Swapping side chains in a minibinder

The target is an archaeal ArnR1-like winged helix-turn-helix domain-containing protein.

Target sequence: MSTRRYKDINLYSCIVLNLLASATGVDLYQKDFEEKIETILEKPGGGLTKSEIMHEIRSNHNMTEKILRHLKEEGLIVIERDERSYRVYPTKEGLLHVREFNKFYARIYAKQIEDHYRYVGLPSWYRKFKE

Starting binder: SMSYEELEDELDDIRGMLLDFYEAVSASGSPRKREFKRRLIDLADIFASIQQQLDAIKDTRDPAAMAKIEVQIAALKKMVKDARAEFDAQ

The two are predicted to dock like this:
């Protein structure tokens, strides 16, 4: 098994979607999550630049575009381009599905996620998932 | 008896089977889609538990612990295959 298997599109999708959900400030595991999701999405700001996402996944521009296209095709993110920036936001569907993503993808990729963060520390979304 | 590396390879194979199965369920128009996704989550929990156990013995490679993990891997692989066959048959 090569280290390149740990950086496949499914692993990156799990990391990126959780990063975006965390940027909204939502607690994915609170009891009223589904009731509050539309209010959370109406708030101004949030989202992440492409550069912030590239930094987190430690990947190049082409791979980052592939991951973002995959997530967009699944209806889990939107990409907003304005005069000065390229910003990525989760959709309502993306936030509703992130807990399902964690139940399946984070479980089968748990080792690879931990390897990805070995030298920088586990992200808060992953620590909360493990609790 | 399987080596530590062979057990790792078996888990990688099962991960691929789970991914393929999840994608097939997700792409389907099955009225049982939610049921099969729930079963896939349960199988992923078992997978994660086995992976955790295998990681915990990486340095010791205790033969008795490896034998217990091998039994669990075989059971999980059968569960995944049986669930996939049920899904494909509908």
């Amino acid at each position: 098994m090569s280290t390149r298997r740990y950086k496949d599109i499914n692993l990156y999708s799990c990391i990126v979607l959780n990063l975006l959900a965390s940027a909204t400030g939502v607690d994915l595991y609170q009891k009223d999550f589904e009731e509050k999701i539309e209010t959370i999405l109406e708030k101004p700001g949030g989202g992440l630049t492409k550069s912030e996402i590239m930094h987190e996944i430690r990947s190049n521009h082409n791979m980052t575009e592939k991951i973002l296209r995959h997530l967009k095709e699944e209806g889990l993110i939107v990409i907003e381009r304005d005069e000065r920036s390229y910003r990525v936001y989760p959709t309502k569907e993306g936030l509703l599905h992130v807990r399902e993503f964690n139940k399946f993808y984070a479980r089968i990729y748990a080792k690879q996620i931990e390897d990805h963060y070995r030298y920088v520390g586990l992200p808060s979304w992953y620590r909360k998932f493990k609790e | 008896s399987m080596s530590y590396e062979e057990l790792e390879d078996e888990l990688d194979d099962i991960r691929g089977m789970l991914l393929d199965f999840y994608e097939a369920v997700s792409a389907s128009g099955s009225p049982r889609k939610r049921e099969f996704k729930r079963r896939l989550i349960d199988l992923a929990d078992i997978f994660a538990s086995i992976q955790q156990q295998l990681d915990a013995i990486k340095d010791t490679r205790d033969p008795a612990a490896m034998a217990k993990i091998e039994v669990q891997i075989a059971a999980l692989k059968k569960m995944v295959k049986d669930a996939r066959a049920e899904f494909d048959a509908q």

Every structure here is computed rather than measured, as is every verdict on whether a swap raises, lowers or preserves binding.

1. Problem: In the binder's first helix, R15 hydrogen-bonds to the backbone of target I108 and rests against target I108 and Y109. Does R15N bring stronger predicted binding than the starting design? Solution: No, predicted binding weakens, so the start remains the running best. Asparagine only grazes target K7, I108 and Q112, and is probably too short to supply the hydrogen bond and packing.

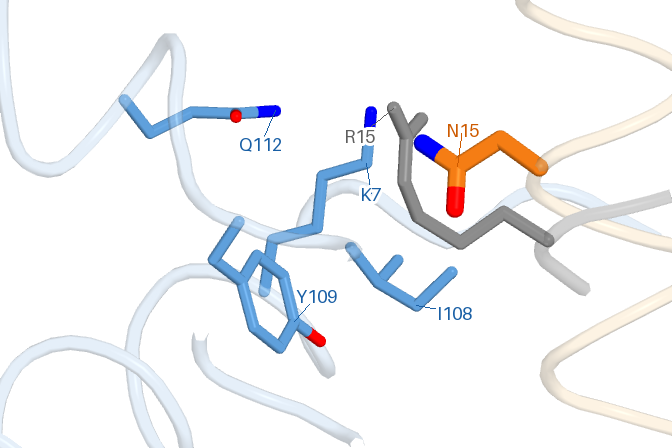
R15N, with the old side chain in gray, the new one in orange, and target K7, I108, Y109 and Q112 in blue. Only one of the repeated predictions is pictured each time, with dashes for its possible hydrogen bonds; a bond that most other predictions lack is treated as absent in the text.

2. Problem: Binder L18, also in the first helix, lies against target F104. Can we order L18S without expecting to lose binding? Solution: Yes, binding is predicted to hold steady, though a tie is not carried forward. Serine still meets target F104, and binder I41 now touches that ring too, perhaps making up for the smaller side chain.

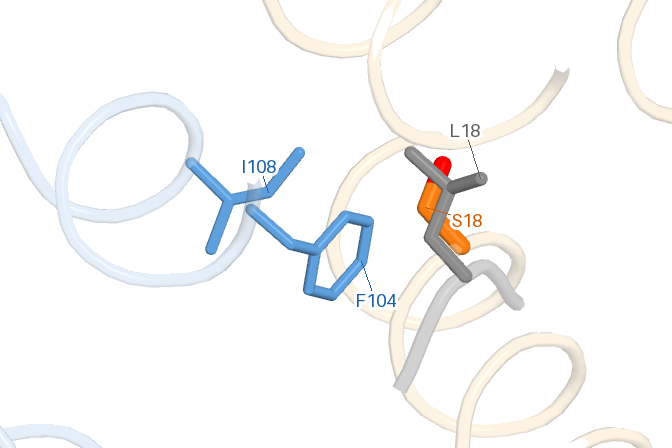
L18S beside target F104 and I108.

3. Problem: In the binder's second helix, A44 sits against target F104 and R107. Does A44Y make the modelled binder less sticky? Solution: Yes, it is predicted to be far less sticky. The variant yields no reliable bound structure, so we can only infer that a tyrosine ring overfills a space suited to a methyl group.

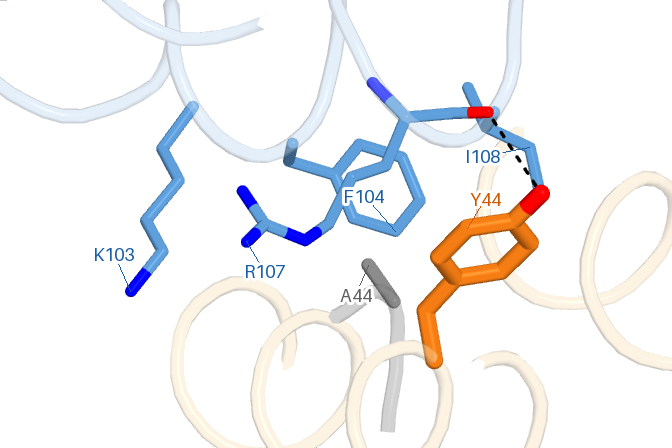
A44Y with target K103, F104, R107 and I108.

4. Problem: Binder Q51, in the second helix, leans on target K111. Does Q51K strengthen predicted binding? Solution: No, computed binding matches the running best. The new lysine hardly reaches target K111. Binder D55 loses its salt bridge to that residue, and binder Y22 trades its hydrogen bond to target E100 for contact with target F101. These shifts appear to cost little overall.

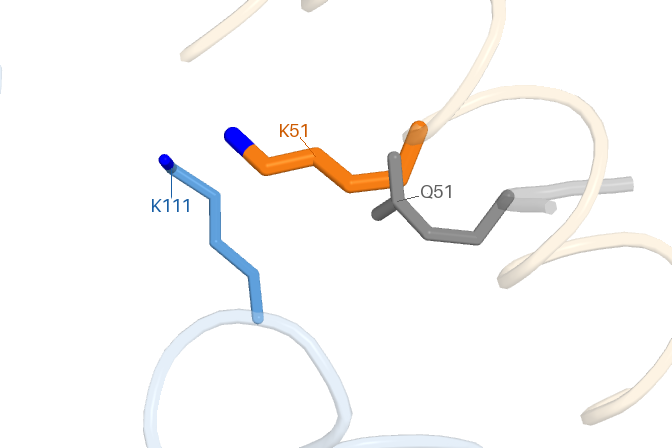
Q51K next to target K111.

5. Problem: Return to binder L18 and its contact with target F104. Can we order L18A and expect to keep binding? Solution: Yes, predicted binding stays about level. Alanine merely brushes target F104 and I108. Together with the serine variant, this suggests that leucine's bulk contributes little here.

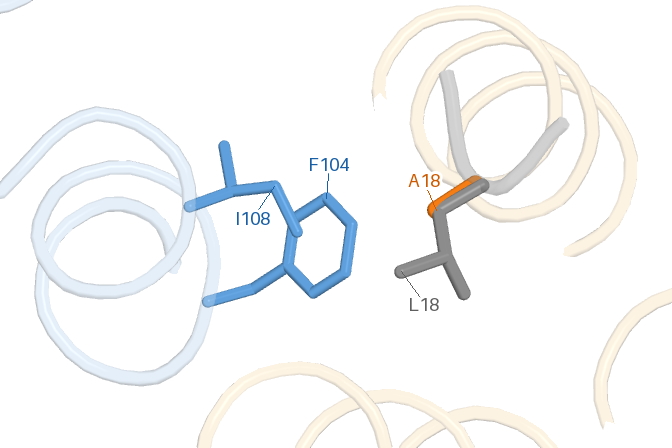
L18A near target F104 and I108.

6. Problem: A44Q puts a flexible, polar side chain where the binder's alanine meets target F104 and R107. Is the modelled variant less sticky? Solution: Yes, predicted binding falls steeply. Again no trustworthy complex emerges. Since glutamine fares as badly as tyrosine, size is a likelier cause than anything peculiar to an aromatic ring.

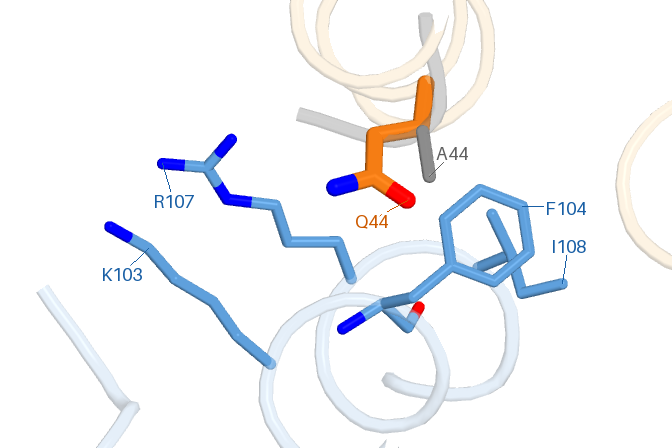
A44Q with target K103, F104, R107 and I108.

7. Problem: Binder L40, in the second helix, presses on target F104. Does L40H bring stronger computed binding than the running best? Solution: No, binding is predicted to weaken. Histidine keeps the contact, but its polar ring probably suits a greasy phenylalanine less well. Binder Y22 also gives up its hydrogen bond to target E100 and touches target F101, although the same shift is tolerated with Q51K.

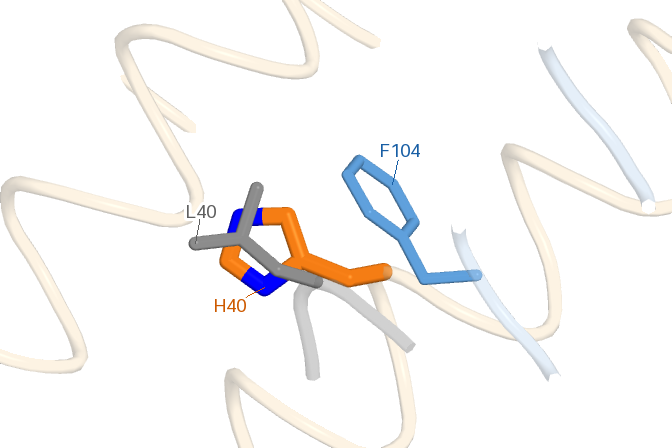
L40H beside target F104.

8. Problem: Binder Q52, in the second helix, has no consistent contact with the target. Can we order Q52E without a predicted loss? Solution: Yes, binding is expected to hold steady. Glutamate forms a salt bridge with target K130, yet brings no clear gain, perhaps because pairing the charges barely repays the cost of drawing them away from water.

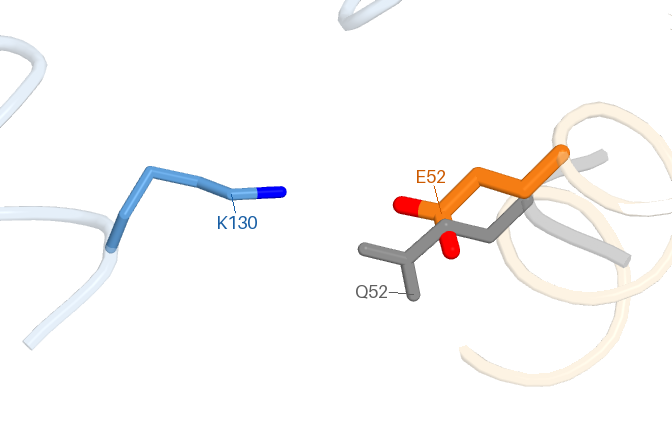
Q52E with target K130.

9. Problem: Binder R15 touches target I108 and Y109 and hydrogen-bonds to the backbone of the former. Does R15H leave the modelled binder less sticky? Solution: No, it is predicted to be about equally sticky. Histidine preserves both the bond and the packing, which asparagine loses. Those interactions seem to matter more than having arginine itself.

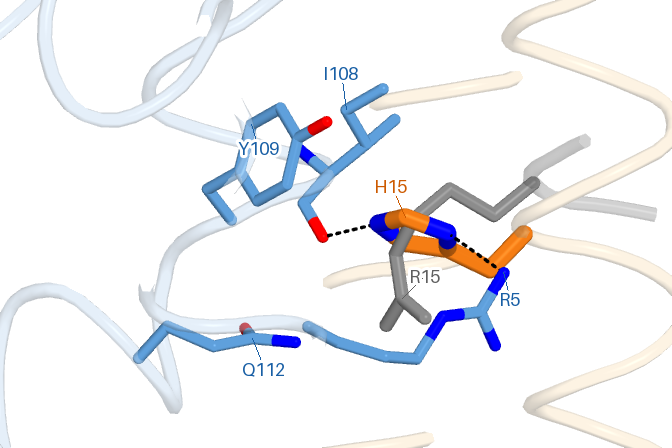
R15H among target R5, I108, Y109 and Q112.

10. Problem: Binder I41, in the second helix, lies along target K103. Does I41L bring stronger predicted binding? Solution: Yes, predicted binding is much stronger, and this variant becomes the running best. Leucine reaches target F104 as well as K103, probably because it branches farther from the backbone. Binder S26 gains a hydrogen bond to target E100. Binder Y22 now bonds to the backbone of that glutamate and exchanges contact with target Y105 for F101, so the benefit may extend beyond the swapped residue.

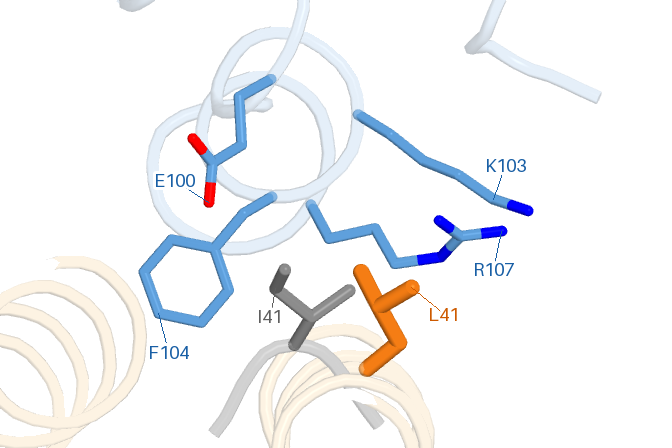
I41L with target E100, K103, F104 and R107.

11. Problem: With I41L in place, K37 in the binder's second helix forms a salt bridge with target E100. Can we order K37N without expecting weaker binding? Solution: No, predicted binding drops. Asparagine, short and uncharged, finds no lasting partner on the target, which suggests that this particular charge pair is useful.

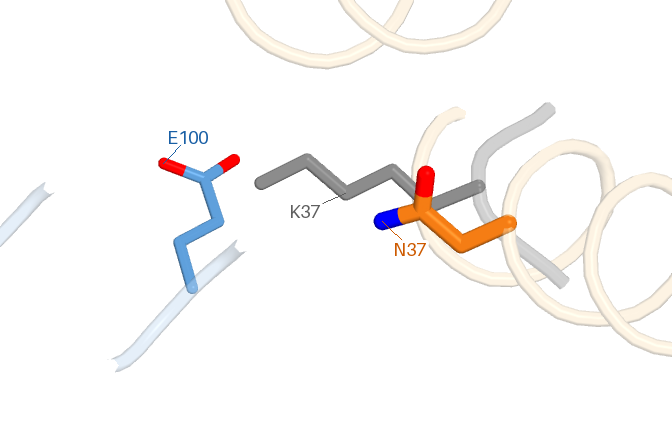
K37N near target E100.

12. Problem: Binder A44 still nestles against target F104 and R107. Does A44W make the running best less sticky in the model? Solution: Yes, predicted binding is far weaker. The binder cannot be placed with confidence. Tryptophan is the largest side chain of all, and the result fits the crowding inferred for tyrosine and glutamine.

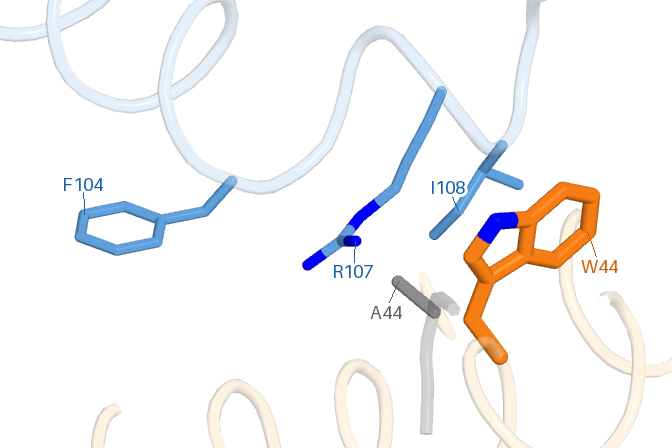
A44W with target F104, R107 and I108.

13. Problem: Binder L18 contacts target F104. Does its isomer, in the swap L18I, give stronger computed binding? Solution: No, computed binding weakens. Isoleucine touches both target F104 and I108, but binder S26 loses its hydrogen bond to target E100. Smaller residues are tolerated here in the starting design, so branching near the backbone may be nudging the helix out of position.

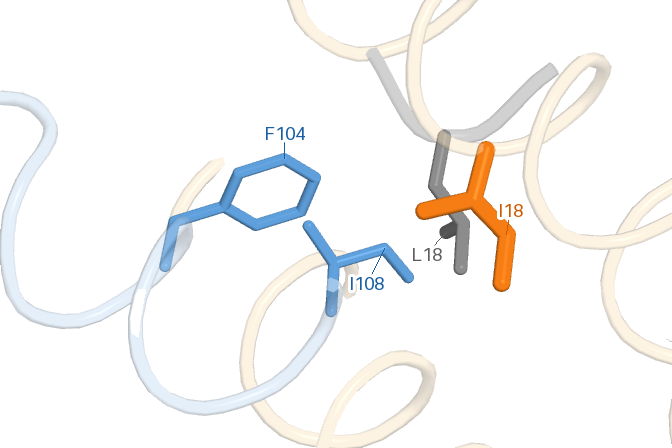
L18I beside target F104 and I108.

14. Problem: Binder A48, in the second helix, only skims target R107 in the running best. Can we order A48M and expect binding to survive intact? Solution: No, binding is predicted to drop sharply. Methionine settles against target R107 and A110, while binder Y22 and S26 both lose their hydrogen bonds to target E100. The long side chain may lever the binder away from these more distant contacts.

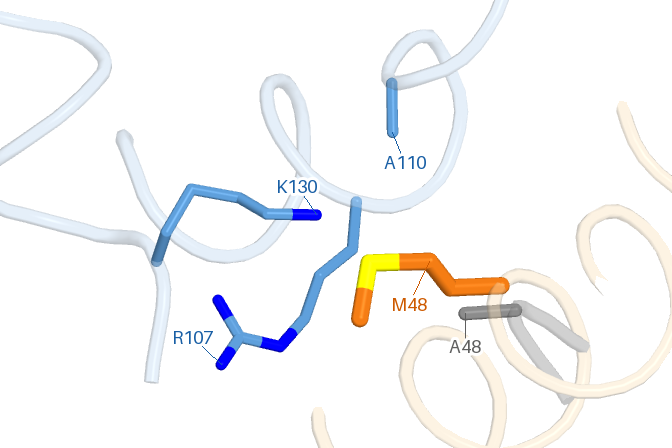
A48M with target R107, A110 and K130.

15. Problem: Binder Y22, in the first helix, hydrogen-bonds to the backbone of target E100 and touches target F101 and F104. Does Y22M make the modelled binder less sticky? Solution: No, it is predicted to be stickier, and Y22M joins I41L in the running best. Methionine contacts target H97, F101, F104 and Y105. Binder K37 now also rests on target E100, though binder S26 loses its bond there. A flexible, nonpolar chain seems to fit this aromatic cluster well enough to outweigh the lost hydrogen bonds.

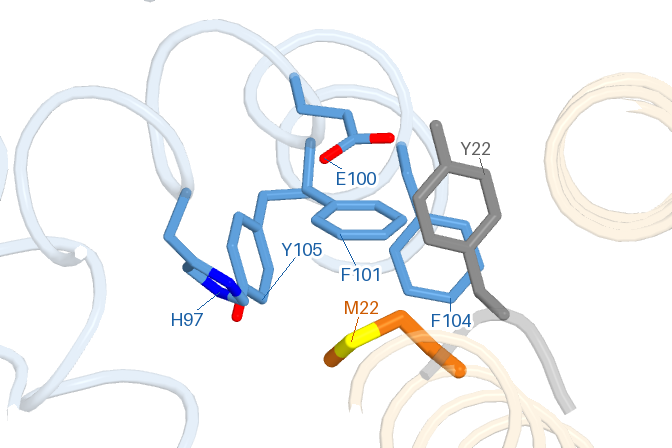
Y22M among target H97, E100, F101, F104 and Y105.

16. Problem: Binder L19, in the first helix, meets target N10, I108 and Y109. Does L19Y bring stronger predicted binding? Solution: No, predicted binding matches the running best. Tyrosine keeps those partners and adds target Y105, while binder M22 loses touch with target H97. The gain and loss may cancel.

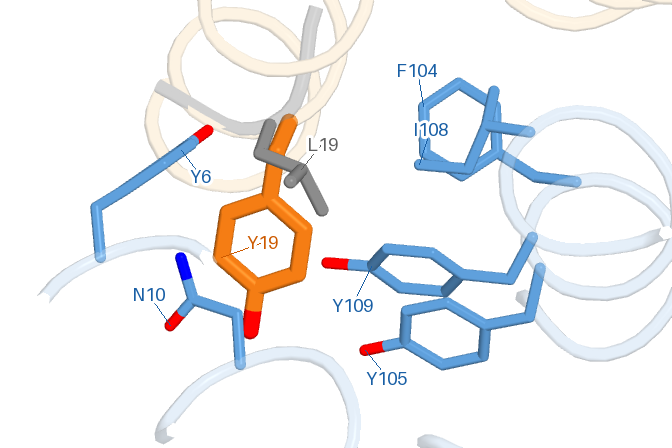
L19Y with target Y6, N10, F104, Y105, I108 and Y109.

17. Problem: Binder F47, in the second helix, rests on target I108. Can we order F47L without a predicted penalty? Solution: No, computed binding falls a long way. Leucine scarcely reaches target I108, and binder A48 loses its contact with target R107. Being hydrophobic is apparently not enough, and the position seems to need the ring's reach and breadth.

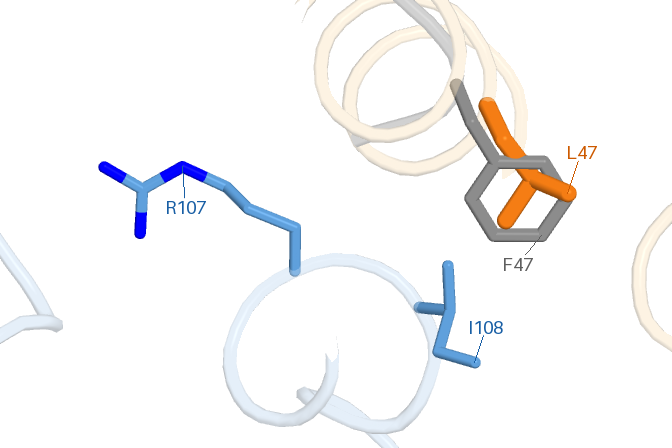
F47L near target R107 and I108.

18. Problem: Binder D45, in the second helix, makes a salt bridge with target R107. Is the D45S variant less sticky in the model? Solution: No, it is predicted to stick about as well. Serine makes only glancing contact with the arginine, and binder L41 slips off target F104. The contacts do not explain why these losses are tolerated.

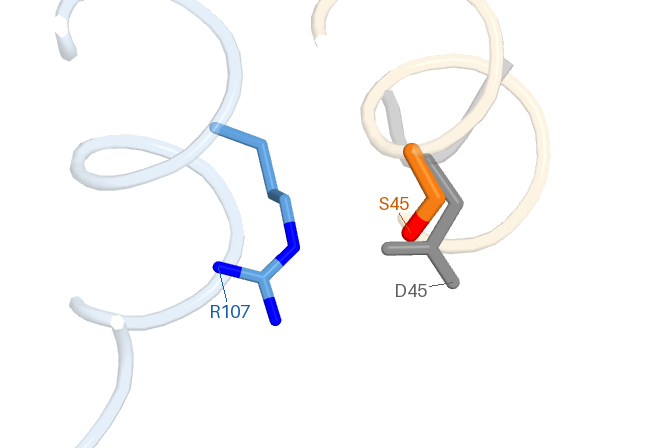
D45S beside target R107.

19. Problem: In the running best, binder A48 now sits against target R107. Does A48I strengthen predicted binding? Solution: No, predicted binding is about the same. Isoleucine just grazes the arginine. Binder L18, E23 and S26 gain contacts with target I108, F101 and E100 respectively, while binder L19 leaves target Y109 and binder M22 leaves target H97 and Y105. The interface may adjust to isoleucine more easily than to the longer methionine, though the two swaps are made in different backgrounds.

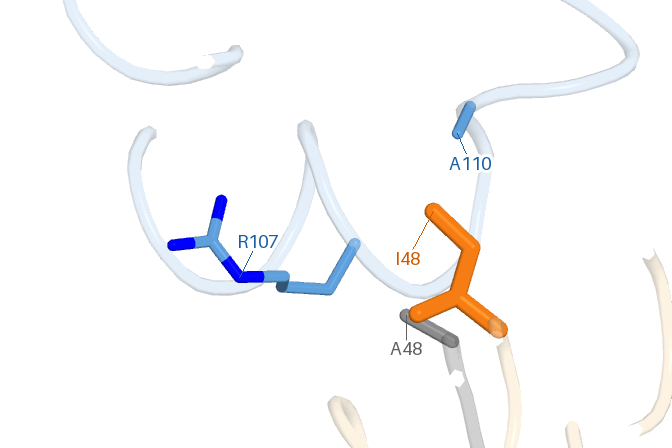
A48I with target R107 and A110.

The overall best design carries I41L and Y22M. It is predicted to bind far better than the start, and its interface is modelled with confidence.

Final binder: SMSYEELEDELDDIRGMLLDFMEAVSASGSPRKREFKRRLLDLADIFASIQQQLDAIKDTRDPAAMAKIEVQIAALKKMVKDARAEFDAQ

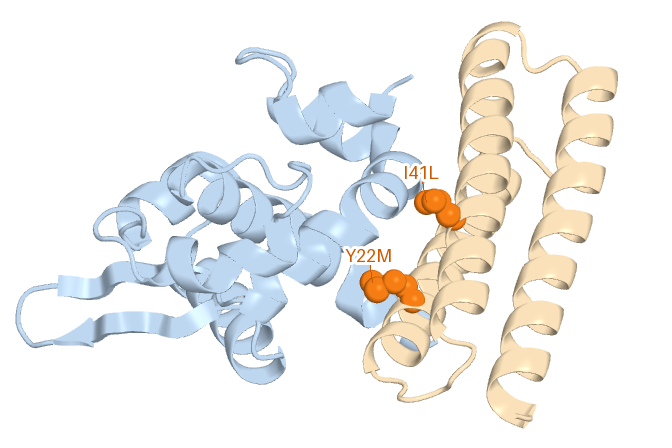
The final complex, with the target in pale blue, the binder in pale orange, and the side chains changed by I41L and Y22M as orange spheres.

What, then, does this target want? The predictions favor two binder helices laying well-fitted nonpolar side chains over target F101, F104, Y105, I108 and Y109. On the binder, that means flexible methionine at 22, leucines at 40 and 41, phenylalanine at 47 and a small alanine at 44, with leucine or tyrosine at 19. Around this core, they favor lysine at binder position 37 to pair with target E100, and arginine or histidine at 15 to reach the backbone of target I108. Binder positions 45, 51 and 52 tolerate the swaps tried, so a salt bridge is not automatically valuable.

The predictions argue against enlarging binder position 44, shrinking 47, or placing histidine at 40, asparagine at 15 or 37, isoleucine at 18 or methionine at 48. An added contact appears to help only when the rest of the interface can accommodate it.